# Reading a minibinder interface, substitution by substitution

The target is a coil containing protein from an unclassified Caudoviricetes virus: MKHKHYDMIVAKAANMDLVVFQVDPNGKNKVWSEYYCEEDGDFPLFYQNCNYFLCLPQHKEACLHWLNGGAIESNETKSWVEVDSLELCTSHWYEGHFFMHEHEEFRIKPKKEKRWIAFNHENGNVFGTYSSEFNCKRAWPNLQTLEIEVEVSPQAN

The starting design is a minibinder of 71 residues: GELTEEEEYLAARRATRLQNRAYHRIEEFEEEGDLERVRRFEAVAAEGRRLFREKRYEEQIELIERVLASS

The site consists mostly of loops, with a few helical residues. It offers acidic side chains (D7, E76, E87, E95, E104), aromatic rings (Y94, F98), several histidines and accessible backbone around S85 to C89. The binder lays its first helix along this surface, while its second helix meets the region around Y94. Below, D7 and all residues numbered 76 or higher belong to the target, and the rest belong to the binder.

All structures and binding effects here are computed predictions, not experimental measurements. Each trial modifies the baseline, meaning the best design so far.

## 1. F52->R

The binder's F52, on the second helix, rests against the target's Y94 and G96. Should F52->R be considered a downgrade? Yes, it is predicted to be one.

Arginine hydrogen bonds to H101 and the G96 backbone but loses Y94. The new polar contacts apparently do not replace what a hydrophobic ring provides here. The baseline keeps F52.

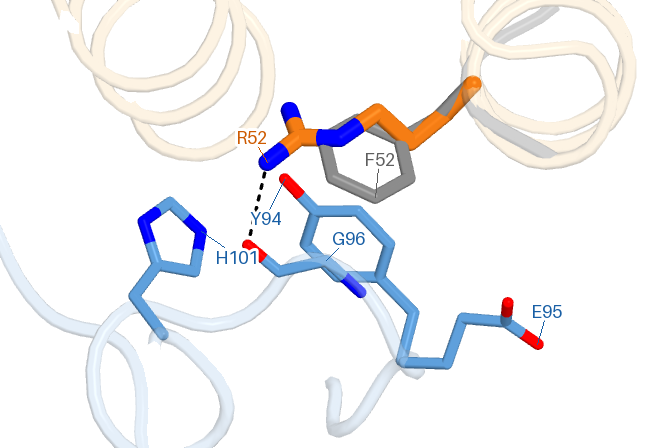
F52->R, with the old side chain in gray, the new one in orange, and target residues Y94, E95, G96 and H101 in blue. The close-ups each come from a single predicted structure, whose polar contacts are dashed; the discussion ignores those that don't recur across predictions.

## 2. Y9->L and H24->F

On the first helix, Y9 hydrogen bonds to the target's E104 and H103 backbone, while H24 touches L86 and bonds to the backbone of S85 and L88. Do Y9->L and H24->F compromise recognition? No, predicted recognition is about the same, and the baseline stands.

L9 lies against H103, and F24 against L86, L88 and C89. Broader nonpolar contact may offset the lost hydrogen bonds.

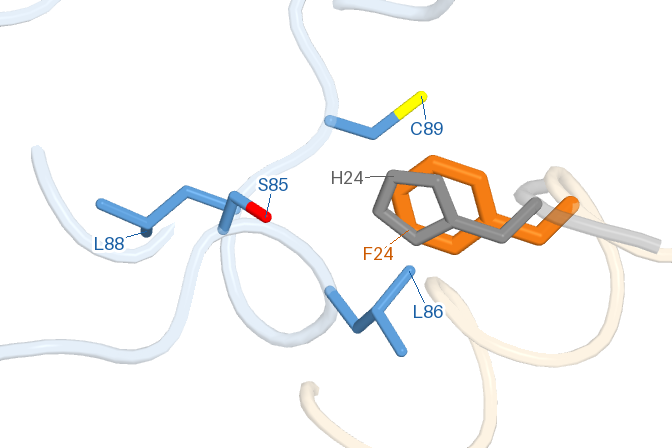
H24->F beside target residues S85, L86, L88 and C89.

## 3. R49->M and F52->H

R49 and F52 both reach the target's Y94 from the second helix. Is a variant with R49->M and F52->H worth synthesizing for tighter binding? No, it is predicted to bind worse.

M49 still meets Y94, but H52 only grazes Y94 and G96, and the binder's T16 shifts from H97 and H101 toward Y94. Losing phenylalanine is a plausible cause, as in trial 1, though this pair does not isolate it.

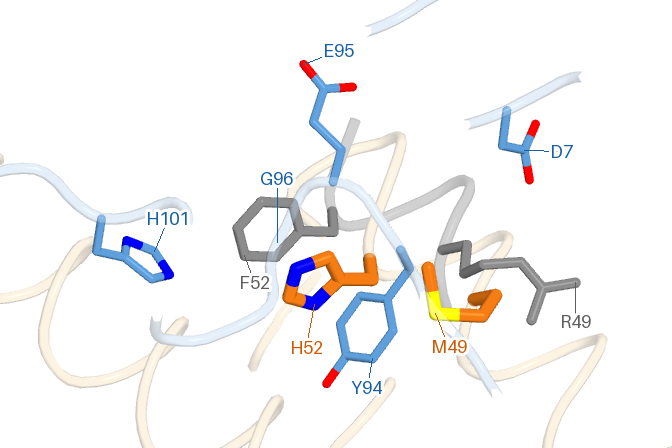
F52->H and R49->M near target residues Y94, E95 and G96.

## 4. Y23->W

Y23, on the first helix, nestles against the target's C89, H92 and Y94. What happens to binding with Y23->W? It gets weaker in the model.

Tryptophan keeps the same neighbors, while T16 trades its hydrogen bond to H101 for one to Y94. The larger ring may nudge the helix into a less favorable position.

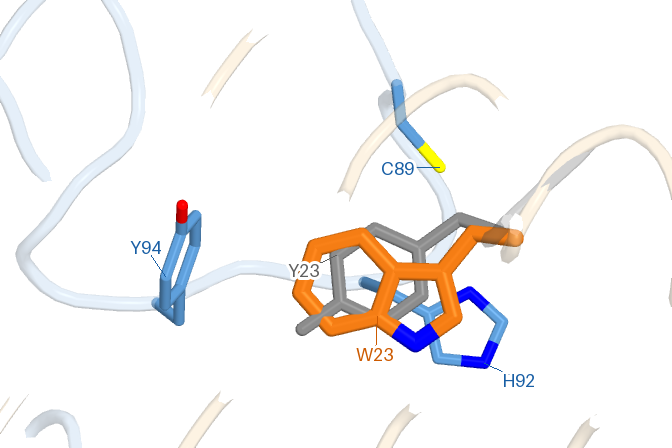
Y23->W among target residues C89, H92 and Y94.

## 5. N20->E and R49->G

N20, on the first helix, touches the target's L88 and bonds to the E87 backbone, while R49 leans on Y94. If we introduce N20->E and R49->G, should the binder improve? No, expect no meaningful change.

E20 hydrogen bonds to H97 and the C89 backbone instead, and G49 all but leaves Y94. Gains and losses may cancel. The starting design remains the baseline.

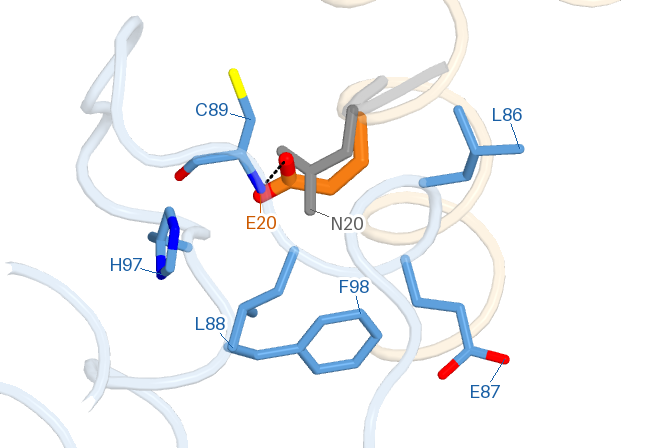
N20->E with target residues E87, L88, C89 and H97.

## 6. N20->S and E27->D

N20 bonds to the target's E87 backbone, and E27, farther along the first helix, bonds to S91. Is the variant with N20->S and E27->D a downgrade? No, it is a predicted upgrade and becomes the baseline.

S20 hydrogen bonds to the backbone of L86, E87 and L88, while D27 reaches H92 as well as S91. Shorter polar side chains seem to suit this stretch, although either substitution could account for the gain.

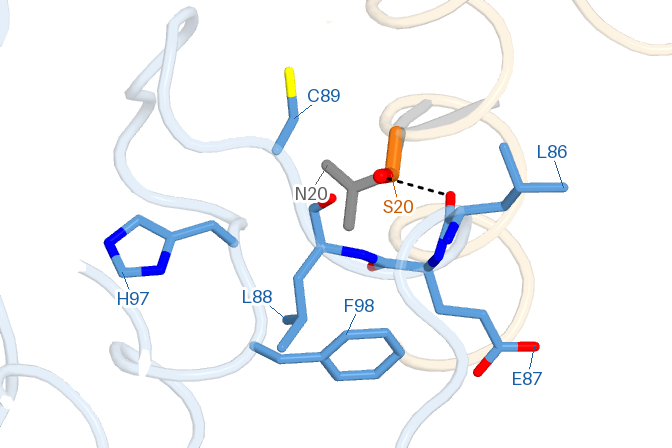
N20->S alongside target residues L86, E87 and L88.

## 7. Y9->R and A46->D

Y9 touches the target's H103 and bonds to E104, whereas A46, on the second helix, has no lasting target contact. Do Y9->R and A46->D compromise recognition? No, modelled recognition improves, and both are carried forward.

R9 keeps H103 without the E104 bond, and D46 finds no stable partner. The contacts do not explain the gain.

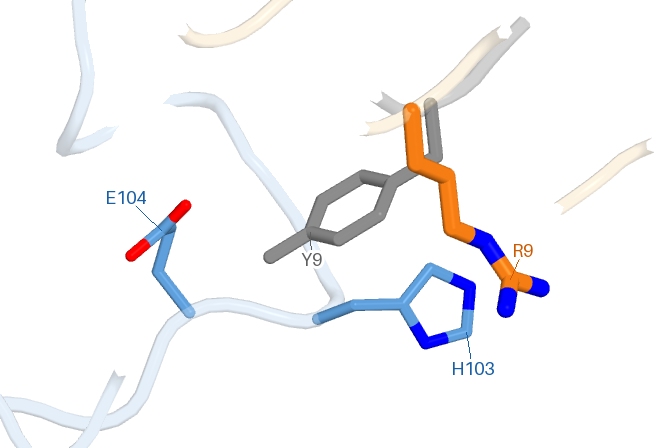
Y9->R next to target residues H103 and E104.

## 8. R17->L

R17, on the first helix, forms salt bridges with the target's E76 and E87 and lies against F98. Is R17->L worth making for tighter binding? Probably not, since predicted binding looks unchanged.

Leucine preserves contact with E87 and F98, and the binder's R9 picks up a salt bridge to E76, which may compensate for the missing charge. The baseline keeps R17.

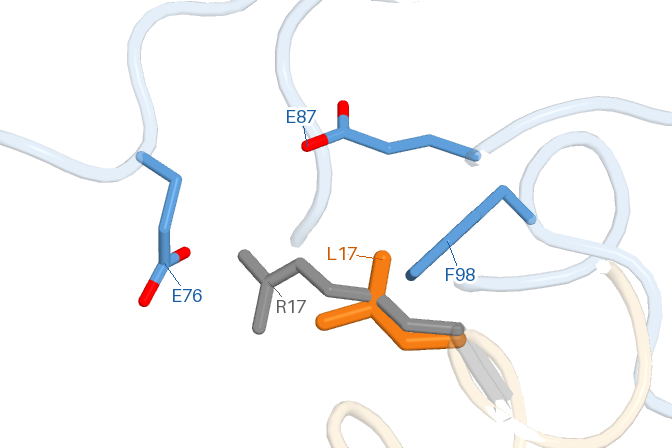
R17->L facing target residues E76, E87 and F98.

## 9. R9->N and I26->V

R9 rests on the target's H103, and I26, on the same helix, only brushes H92. What happens if we go with R9->N and I26->V? Very little, as computed binding stays roughly level.

Each replacement keeps its predecessor's contact, and the binder's E5 gains a hydrogen bond to H103. Both positions appear tolerant of these changes, but neither substitution is kept.

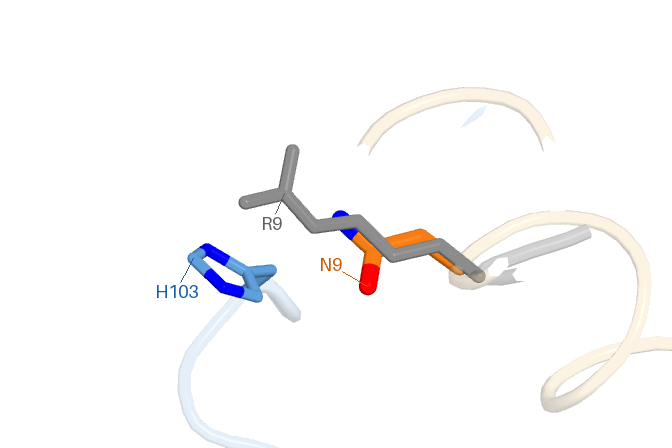
R9->N beside target residue H103.

## 10. R13->H and S20->N

R13, on the first helix, touches the target's F98 and forms salt bridges with E76 and E104. S20 bonds to the E87 backbone. Should we expect R13->H and S20->N to improve the binder? No, expect a decline.

H13 replaces the salt bridges with hydrogen bonds, and a mostly neutral histidine probably suits these glutamates less well. However, restoring N20, which again touches L88, also undoes part of trial 6.

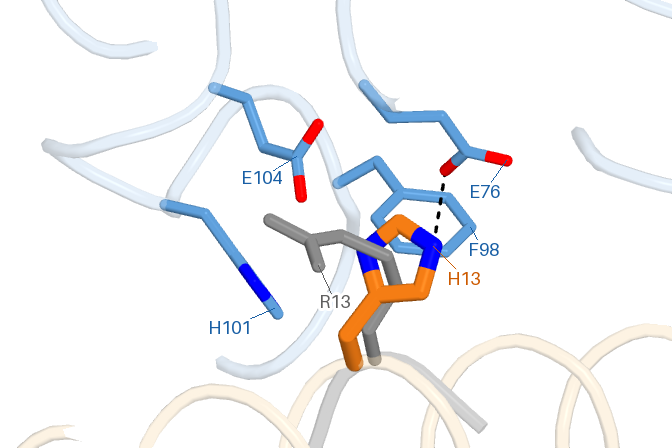
R13->H with target residues E76, F98, H101 and E104.

## 11. R53->Y

R53, on the second helix, forms a salt bridge with the target's E95. Does R53->Y count as a downgrade? No, the prediction is essentially a lateral move, and R53 stays.

Tyrosine hardly reaches E95, suggesting that this salt bridge contributes little. Charge pairs exposed to water are often worth less than they look.

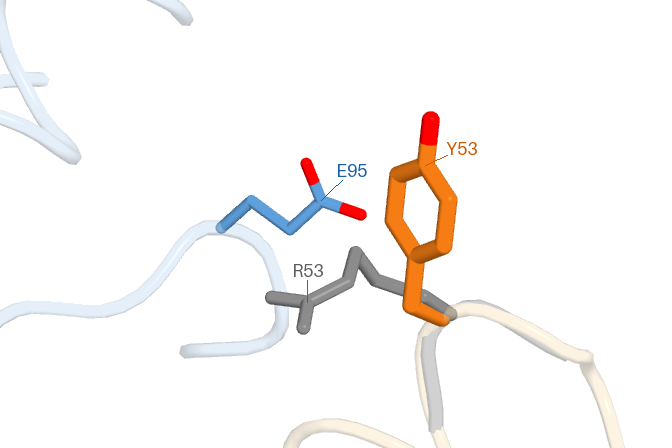
R53->Y near target residue E95.

## 12. R9->N and R49->Y

R9 touches the target's H103, while R49 now pairs with D7 and E95 besides leaning on Y94. Do R9->N and R49->Y compromise recognition? Yes, predicted recognition suffers.

N9 scarcely meets H103. Y49 sits against Y94 and E95, but the salt bridges from positions 49 and 53 disappear. Trial 9 tolerates N9, so suspicion falls on Y49. Since trial 5 tolerates glycine there, awkward bulk may matter more than lost charge.

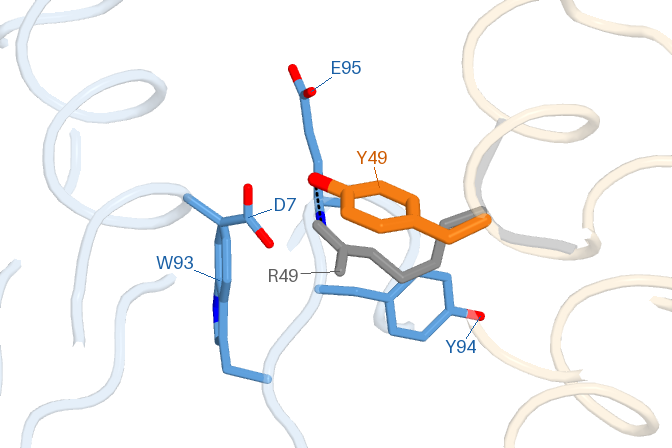
R49->Y with target residues D7, W93, Y94 and E95.

## 13. A12->K

A12, on the first helix, falls just short of firm contact with the target's H101. Is A12->K worth synthesizing for tighter binding? Likely yes, as predicted binding improves, and K12 joins the baseline.

Lysine settles against H101, although T16 loses its bond to the G96 backbone. The long side chain probably fills space that alanine cannot reach.

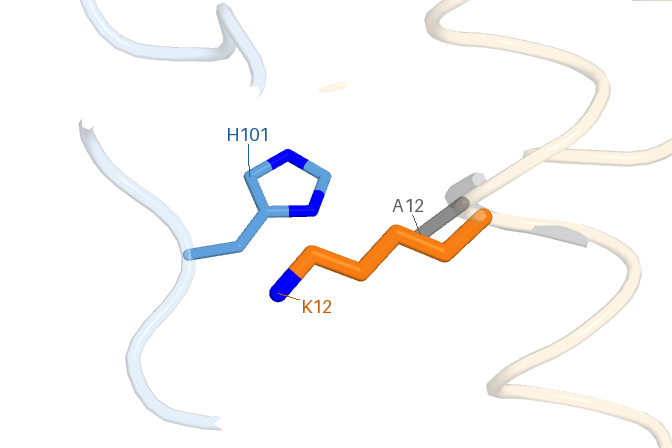
A12->K beside target residue H101.

## 14. K12->S

K12 now lies along the target's H101. What happens to binding with K12->S? It is predicted to weaken, so lysine stays.

Serine, like alanine, makes only glancing contact with H101. This supports the idea that position 12 needs reach, and that polarity alone is not enough.

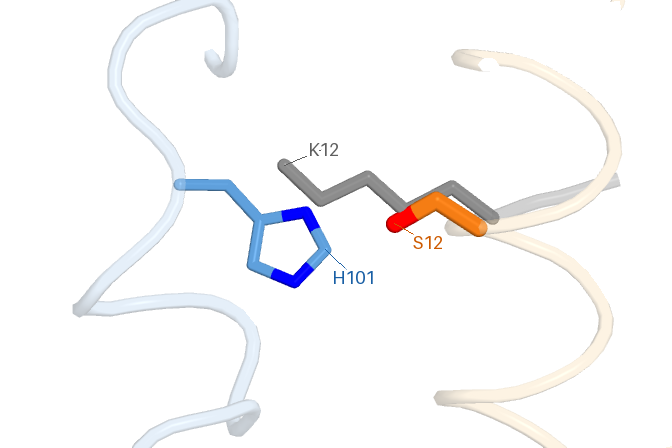
K12->S beside target residue H101.

## 15. K12->H and Y23->H

K12 meets the target's H101, and Y23 meets C89, H92 and Y94. If we introduce K12->H and Y23->H, should the binder improve? No, expect no real change, and the baseline holds.

Both histidines preserve those contacts, and H23 adds a hydrogen bond to the H92 backbone. Histidine may be long enough at 12 and a suitably compact ring at 23. R49 loses its salt bridges, suggesting that they are not essential.

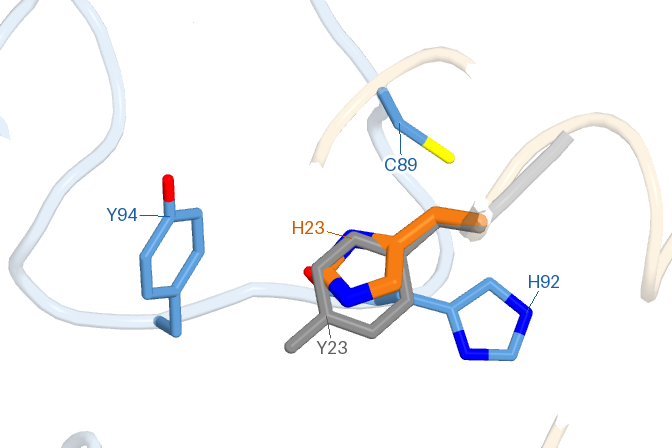
Y23->H among target residues C89, H92 and Y94.

## 16. Y23->Q and D27->L

Y23 covers the target's C89, H92 and Y94, while D27 bonds to S91 and H92. Is combining Y23->Q and D27->L a downgrade? Yes, according to the prediction.

Q23 bonds to the S91 backbone but gives up the ring's contacts, and L27 only skims C89 and S91. The binder's H24 also loses its backbone bonds. Removing both the ring and the polar partner probably loosens this end of the helix.

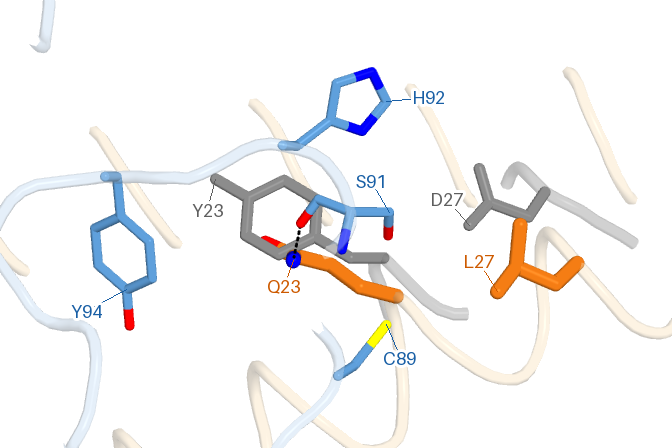
Y23->Q and D27->L with target residues C89, S91, H92 and Y94.

## 17. T16->R and D27->N

T16, midway along the first helix, tucks against the target's H97, F98 and H101 and hydrogen bonds to H101. D27 bonds to S91 and H92. Do T16->R and D27->N compromise recognition? Yes, modelled recognition is far worse.

R16 bonds to H101 and the G96 backbone but loses H97, and K12 leaves H101. N27 keeps only S91. Arginine may crowd a space suited to threonine, though the lost H92 bond could also matter.

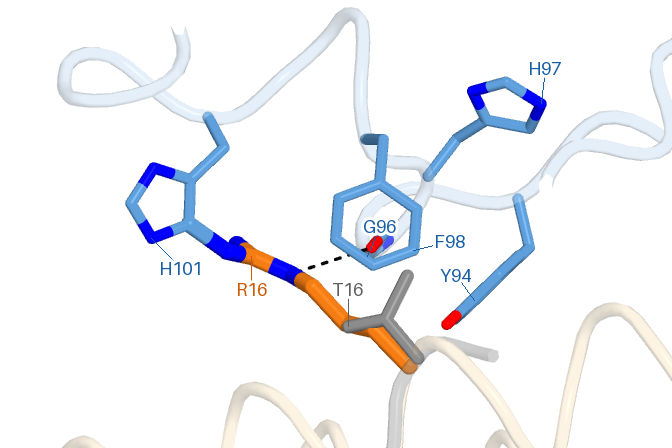
T16->R among target residues G96, H97, F98 and H101.

## 18. T16->I and H24->M

T16 bonds to the target's H101, while H24 bonds to the S85 and L88 backbone and touches L86 and C89. Is a variant with T16->I and H24->M worth making? No, it is predicted to bind far worse.

Both replacements keep some nonpolar contact but lose those hydrogen bonds. Once again, position 16 loses H97 and K12 loses H101. Because trial 2 tolerates a nonpolar residue at 24, I16 is the likelier cause, though it is not tested alone.

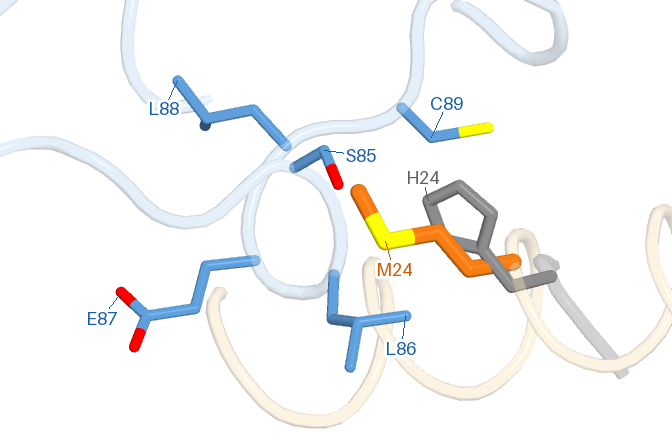
H24->M beside target residues S85, L86, L88 and C89.

## 19. Q19->R and H24->Y

Q19, on the first helix, rests against the target's Y94, and H24 bonds to the S85 and L88 backbone. What happens with Q19->R and H24->Y? Predicted binding gets much weaker.

Both replacements retain those contacts, but the binder's R49 loses Y94 and its salt bridge to E95. R19 might displace this like-charged residue, or Y24 might be too large. The contacts do not clearly account for such a steep drop.

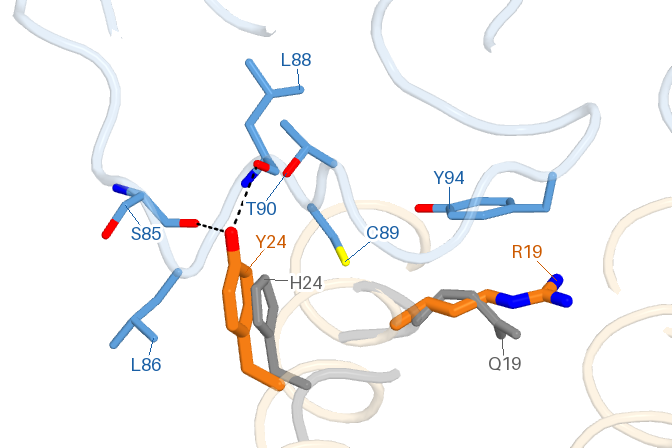
H24->Y and Q19->R with target residues S85, L86, L88, C89 and Y94.

## What this target wants from a binder

The best design is the baseline set in trial 13. It carries Y9->R, A12->K, N20->S, E27->D and A46->D, has a confidently modelled interface, and is predicted to be far better than the start.

Its sequence is: GELTEEEERLAKRRATRLQSRAYHRIDEFEEEGDLERVRRFEAVADEGRRLFREKRYEEQIELIERVLASS

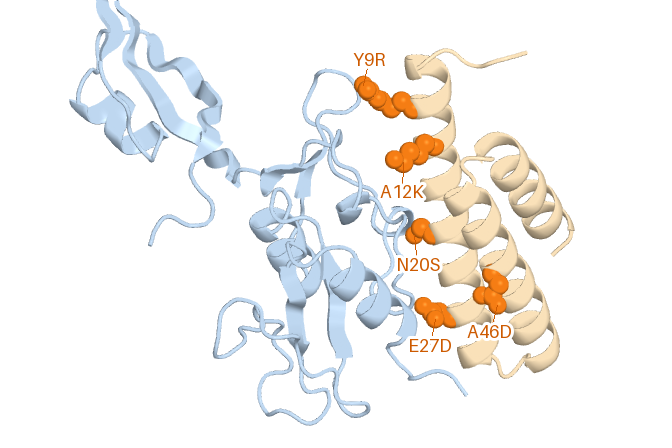
The final complex, with the target in pale blue, the binder in pale orange, and side chains that differ from the start as orange spheres.

The binder's first helix carries most of the interface. The predictions favor a side chain at 12 long enough to reach the target's H101, arginine at 13 for E76 and E104, and a small, polar threonine at 16 against H97, F98 and H101. Farther along, they favor serine at 20 for the E87 backbone, tyrosine or histidine at 23, histidine or perhaps phenylalanine at 24, and aspartate at 27 for S91 and H92. On the second helix, they favor phenylalanine at 52. Many of these preferences rest on paired substitutions and remain tentative.

Positions 9, 17, 26 and 53 look more forgiving, so not every salt bridge needs preserving. Single substitutions argue against a short residue at 12, tryptophan at 23 and arginine at 52. The largest predicted losses come from pairs that put a bulkier residue at 16 or combine arginine at 19 with tyrosine at 24, making those the first changes to avoid.